# Side chains at the edge of a MaoC-like domain

The surface covered by this 64-residue minibinder consists of an exposed β-strand and a neighbouring, largely hydrophobic patch of helices and loops. It belongs to a bacterial MaoC-like domain-containing protein.

Target sequence: MSQRYFEDIAPDEELEPREQLPTEDKAIEFFGRDNPTNPAFGDAEAGRRMGFGGALVPGLLKLSWITNYVGSWAGSEANLRSVRVAFRRPDIAGKALVLAGRVVDKRQEDGCNIVELEVVTLADDQPSVRGNVQVEIPSRP

Starting binder: GELLIEYYKGTPYMYFNTDRFEFYVELPVLSKEAAEVEAEAYAKFIEELLGEPVEVVPVKKVPR

Backbone model:
């Protein structure tokens, strides 16, 4: 992807939605099967036994997708300045998530160009993660 | 930098603040032990993101 520049970003611009498929292998990669916080991570049978319908997707995996989504949109010369998220409901391995984002503010602070985004992950059109991300984006050379 | 864990109405929150980067997350309610384990993973994530060390600093729950 090319680099975005502050002057070219429209107020209220919507980012291209991105579909991600969480797999059991990805869930295991982030927390492992023996994670003591919740046995349902990376273990579909445990997740079903607990009533979730399958293996839970770790919140940290979803967070990494959000930061990658924003970073790829902004370009390699952009810098993350703020990441604020809330996990609203569980997600299940094997069910696709849609990442969507929208520019909600543009401002200059201390000589830095800041773009603020609202980001969500959607499962069956329901938000599972809600986030606010601020990115420093360069001026056009 | 330091990743702090605080509890509000039983819900763990984590935050990390430096001059250049702010991080904040609300986690699902889990046992205190489970939340502290997850905090170590989050600290590692922030460390990889910023390229600098991040330590977890648990804030003792104030009984109430």
């Amino acid at each position: 992807m090319s680099q975005r520049y502050f002057e070219d970003i429209a107020p209220d611009e919507e980012l291209e939605p991105r579909e991600q498929l969480p797999t059991e292998d990805k869930a295991i990669e982030f927390f492992g099967r023996d994670n003591p916080t919740n046995p349902a991570f990376g273990d579909a049978e445990a997740g079903r036994r607990m009533g979730f319908g399958g293996a839970l997707v770790p919140g940290l995996l979803k967070l990494s997708w959000i930061t990658n989504y924003v970073g790829s949109w902004a370009g390699s010369e952009a810098n993350l300045r703020s990441v604020r998220v809330a996990f609203r409901r569980p997600d299940i391995a094997g069910k696709a998530l849609v990442l969507a984002g929208r520019v909600v503010d543009k401002r200059q602070e201390d000589g830095c160009n800041i773009v603020e985004l609202e980001v969500v992950t959607l499962a069956d059109d329901q938000p599972s993660v809600r986030g606010n991300v601020q990115v420093e984006i360069p001026s056009r050379p | 930098g330091e990743l702090l864990i605080e509890y509000y109405k039983g819900t763990p929150y984590m935050y990390f603040n430096t001059d250049r980067f702010e991080f904040y997350v609300e986690l699902p309610v889990l046992s205190k032990e489970a939340a502290e384990v997850e905090a170590e993973a989050y600290a590692k994530f922030i460390e990889e993101l910023l390229g600098e060390p991040v330590e977890v600093v648990p804030v003792k729950k104030v009984p109430r």

The binder's third strand pairs with the target strand running from L80 to F87, through backbone hydrogen bonds from binder residues E22, Y24 and E26. The binder's helix lies across target residues F31, T37, L60 and L63.

All structures described here, and all gains, losses and neutral effects, are computational estimates rather than measurements. Each variant is built on the best design so far and compared with it, and only improvements are carried forward.

## The paired strand

With F23L, the predicted association of the binder with the target improves. Both side chains rest against target L63 and V83, so the contacts alone do not explain the gain. The smaller, more flexible leucine may fit this hydrophobic spot more comfortably than a rigid ring. F23L is kept.

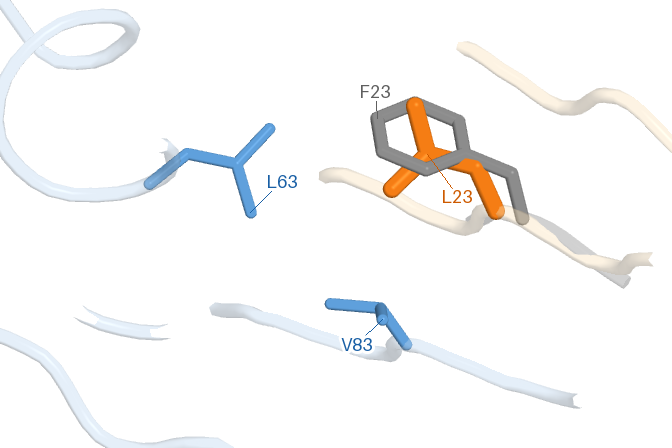
F23L beside target L63 and V83, with the old side chain in gray, the new one in orange and target residues in blue. In every panel, a dashed line is a polar contact in that particular model; the text follows the consensus of the predictions, so the two can differ.

The computed outcome for F21I with E22N is a large loss. Binder I21 still meets target L80 and R81 but no longer reaches V83. Binder N22 keeps the backbone pairing, yet gives up glutamate's hydrogen bond to target S82 and its salt bridge with R84. Binder L23 also parts from target L63. Either the smaller hydrophobe or the missing charge could be responsible.

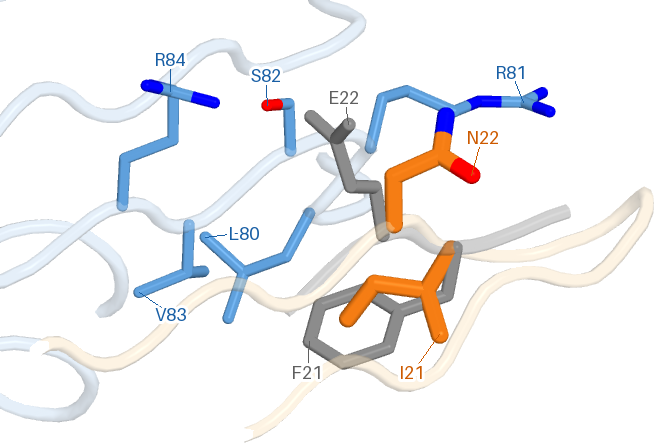
F21I and E22N along target residues L80 to R84.

## The helix face

Against the target, the variant carrying A34E and E36L is predicted to perform far better than the best design so far. Binder A34 only grazes target T37, whereas the longer glutamate settles against it. Binder position 36 has no stable target contact before or after, though leucine may suit the helix itself. Neither mutation can be credited alone, and both are kept.

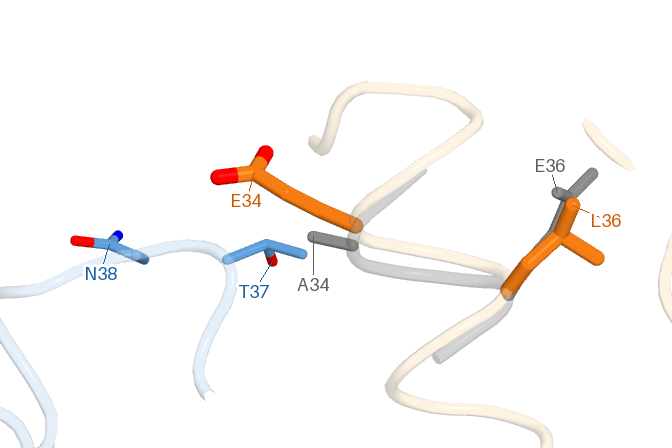
A34E and E36L, with target T37 and N38.

Combining E38G with Y42W yields a binder expected to grip the target far less firmly. Glycine gives up the contact of binder E38 with target F31 and tends to destabilize helices. Tryptophan keeps target L60 and L63 and reaches F87, but loses tyrosine's hydrogen bond to the L60 backbone. Binder L23 also loses target L63, so the added bulk apparently cannot offset what is removed.

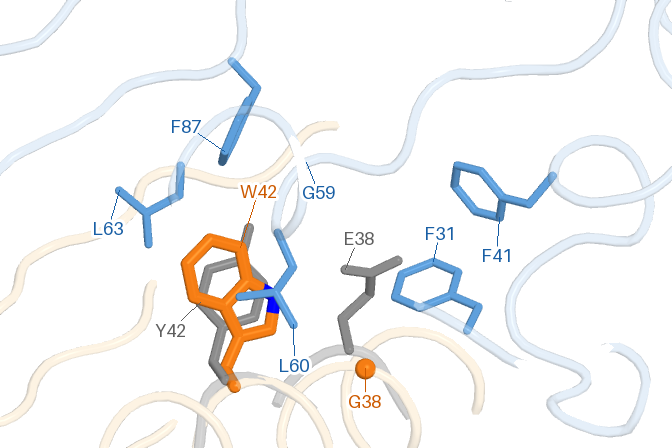
E38G and Y42W among target F31, F41, G59, L60, L63 and F87.

## The binder's loops

K60E probably makes a worse binder, according to the prediction. Neither side chain has a lasting contact with the target, so the contacts offer no explanation. The charge reversal might act at a distance or on the binder's own fold.

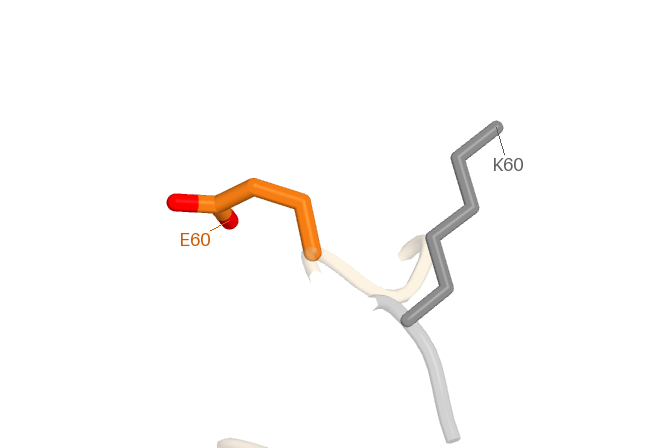
K60E on the binder, with no target residue close enough to draw.

With R20V, the modelled association deteriorates sharply. Both residues merely brush target L80 and R81, while elsewhere a backbone hydrogen bond from binder R64 to target R84 disappears. A β-branched valine may be a poor fit for the loop leading into the paired strand.

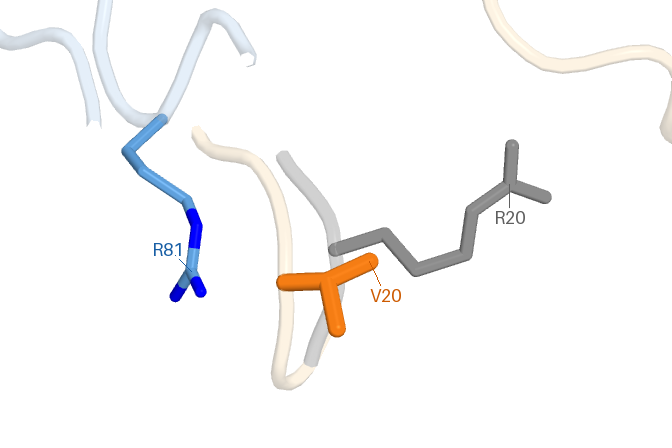
R20V near target R81.

## Across the strand and helix

The predicted binding outcome for Y24W is a large loss. Like tyrosine, tryptophan pairs through its backbone with target V83 and V85 and leans on R84. The bond from binder R64 to that arginine is lost, perhaps because the larger ring disturbs it, but the local contacts leave the size of the loss unexplained.

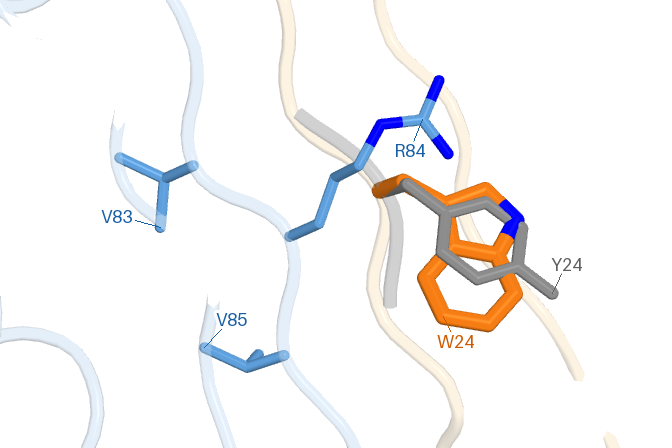
Y24W beside target V83, R84 and V85.

Against the target, the L23I variant is computed to perform worse than the best design so far. Isoleucine holds target V83 but loses L63, and a new backbone hydrogen bond from binder R20 to target R81 does not compensate. The two side chains are isomers, which suggests that shape matters: leucine branches farther from the backbone and may span the site better.

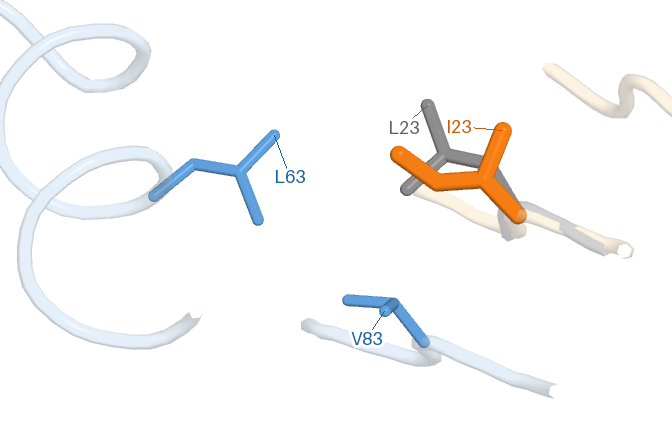
L23I with target L63 and V83.

E38Q yields a binder predicted to hold the target much less firmly. Glutamine lies against target F31 just as glutamate does. The differences appear elsewhere: binder E26 and L27 let go of target F87, and binder R64 loses its bond to target R84. How removing this charge would cause those changes is unclear.

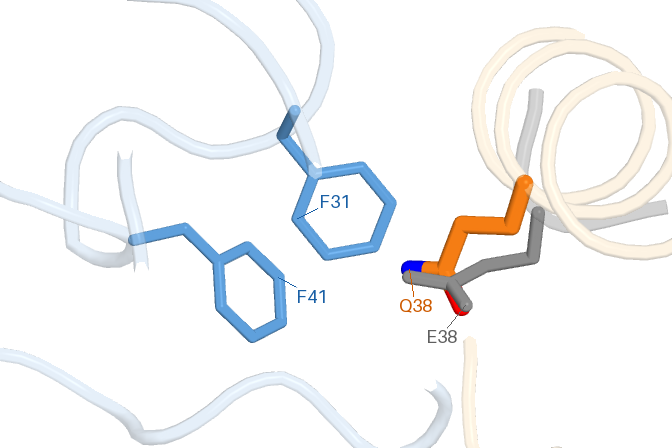
E38Q near target F31 and F41.

The pair E34D and A41G probably gives a much worse binder, by the computed estimate. Aspartate is one carbon shorter than glutamate and only skims target T37. Binder position 41 hardly reaches target L60 as either residue, and binder L23 loses target L63. Both new residues favor helices less than those they replace, so shorter reach and a less stable helix are both plausible causes.

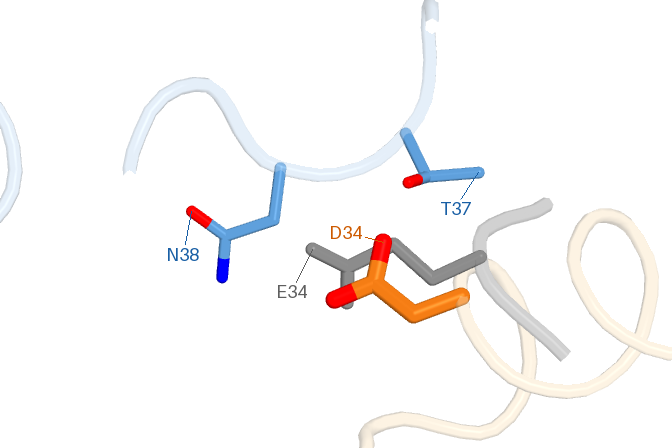
E34D beside target T37 and N38.

With E26M, the predicted association weakens greatly. Binder E26 makes backbone hydrogen bonds with target V85 and F87 and touches A86, whereas methionine keeps no steady contact. The whole binder shifts: its R20 gains bonds to the target backbone, while its F21 and E22 lose their hold on target R81. Methionine can form the same backbone bonds in principle, so its effect on the pairing is presumably indirect.

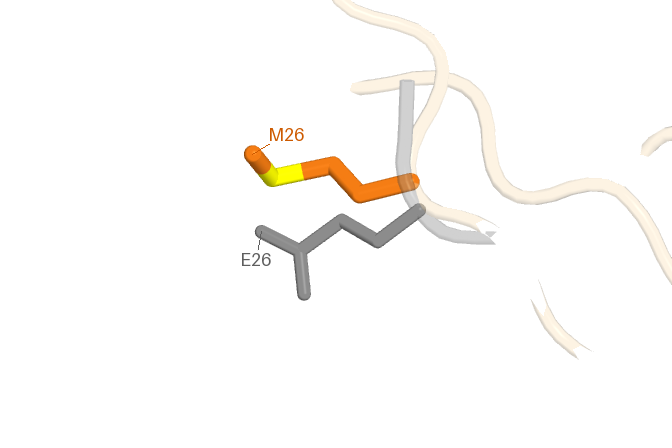
E26M, with the old binder laid onto the new pose and no target residue close enough to draw.

## The binder's sheet

For P12L, the modelled binding outcome is a gain. Position 12, in the binder's second strand, has no steady target contact as either residue. Elsewhere, binder L30 and E34 now meet target N38, with E34 forming a hydrogen bond to it. Proline lacks a backbone NH and fits strands poorly, so replacing it may let the fold settle against this target loop. The bond from binder R64 to target R84 vanishes here too, making it a doubtful explanation for the earlier losses. P12L is kept.

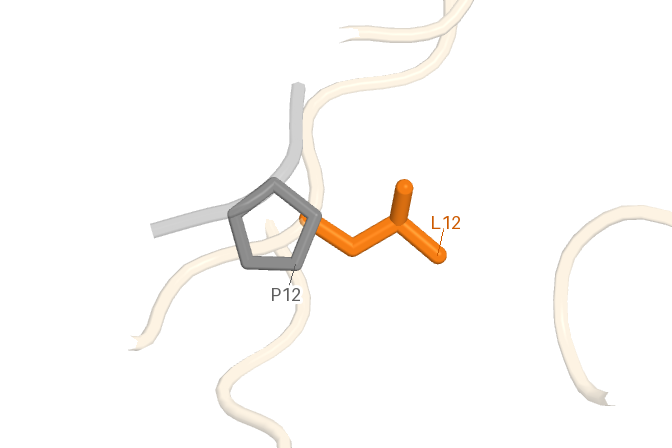
P12L on the binder, with no target residue near enough to show.

Against the target, the variant with V25K and E26V is expected to perform far worse than the best design so far. Binder V25 nestles against target V85 and F87, but lysine retains only F87. Binder V26 keeps the backbone bond to target F87 and loses V85 and A86. The pose shifts, bringing binder residues 17 to 19 onto target R84 and pulling binder F21 off target L80 and R81. Placing a charge among hydrophobic side chains is a plausible cost.

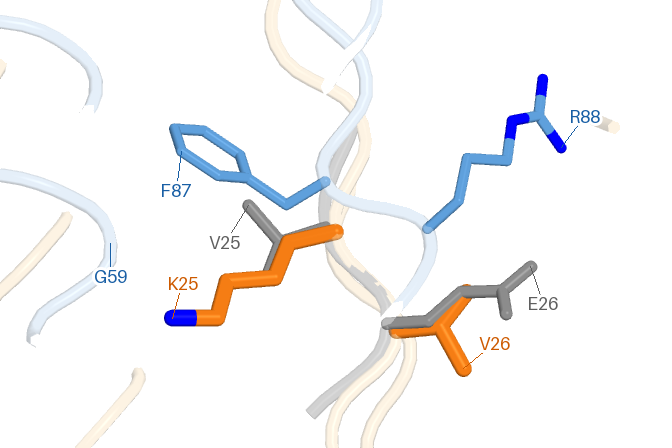
V25K and E26V near target G59, F87 and R88, with the old binder laid onto the new pose.

## Around target F31 and A86

E38Q, now made in the design containing L12, yields a binder predicted to grip the target about as firmly as the best design so far. The contact with target F31 persists, and this time no contacts are lost elsewhere. The cost of a mutation can evidently depend on the rest of the sequence. The binder retains E38.

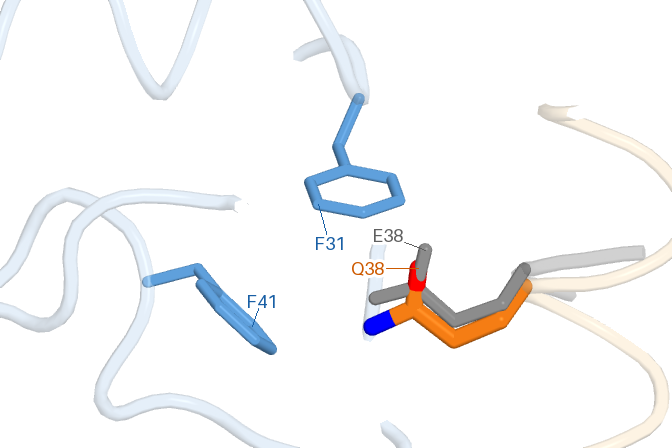
E38Q in the binder containing L12, with target F31 and F41.

E26V alone is computed to be a probably neutral change. Valine preserves the backbone bonds to target V85 and F87 and the contact with A86, so glutamate's charge seems dispensable in this design. This points to V25K as the damaging part of the earlier pair. E26V is not carried forward.

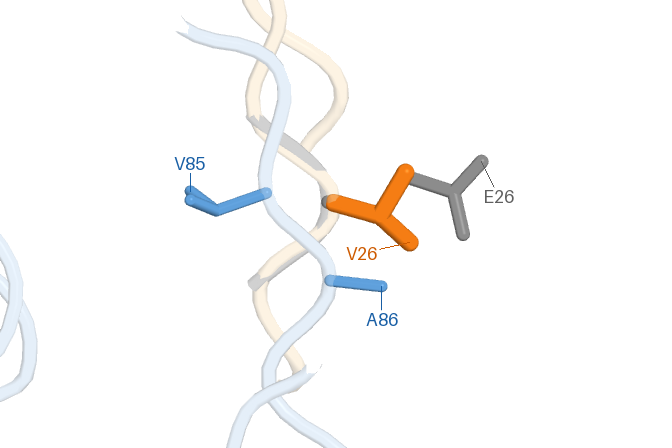
E26V beside target V85 and A86.

With D19Y and V37M, the predicted association seems to hold. Binder loop position 19 only grazes target R81 as either residue. On the binder's helix, methionine trades valine's contact with target F31 for contacts with N35, P36 and T37. Touching more residues brings no net gain for this pair, and neither mutation is kept.

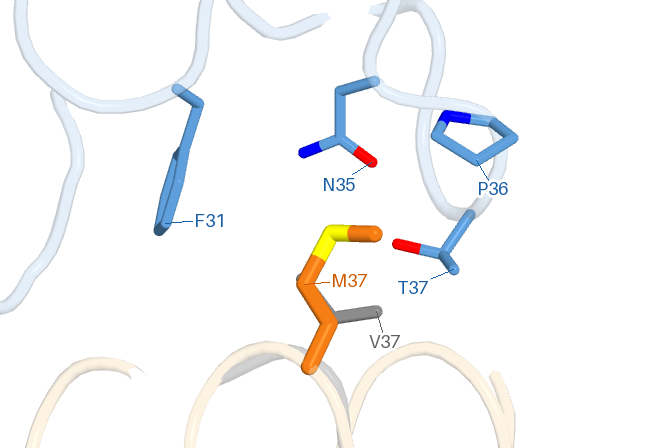
V37M with target F31, N35, P36 and T37.

## The whole interface

The best design overall carries P12L, F23L, A34E and E36L, and is predicted to bind far better than the starting design, with a confidently modelled interface.

Final binder: GELLIEYYKGTLYMYFNTDRFELYVELPVLSKEEALVEAEAYAKFIEELLGEPVEVVPVKKVPR

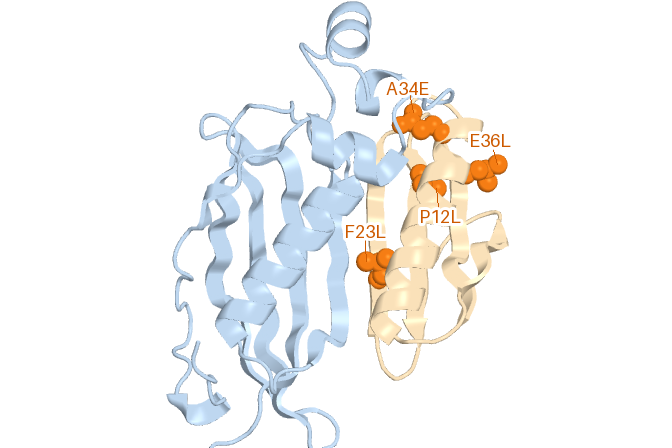
The final complex, with the target in pale blue, the binder in pale orange and the side chains that differ from the start as orange spheres.

The predictions favor a binder that pairs its backbone with the target's exposed strand through positions 22, 24 and 26. Between these, hydrophobic F21, L23 and V25 cover target L80, L63, V83, V85 and F87, with leucine preferred at 23 over phenylalanine or isoleucine. On the strand's other face, binder E22 and Y24 engage target R84, while position 26 accepts glutamate or valine.

On the helix, the favored design has E34 reaching target T37 and N38, glutamate or (alongside L12) glutamine at 38 against target F31, and aromatic Y42 and F45 over target L60 and L63. Away from the interface, it has leucine rather than proline at 12.

The predictions disfavor valine at binder position 20, tryptophan at 24, lysine at 25, methionine at 26 and glutamate at 60. They also disfavor shortening the side chains at 21 and 22, and putting glycine in the helix, though those changes appear only in double mutants.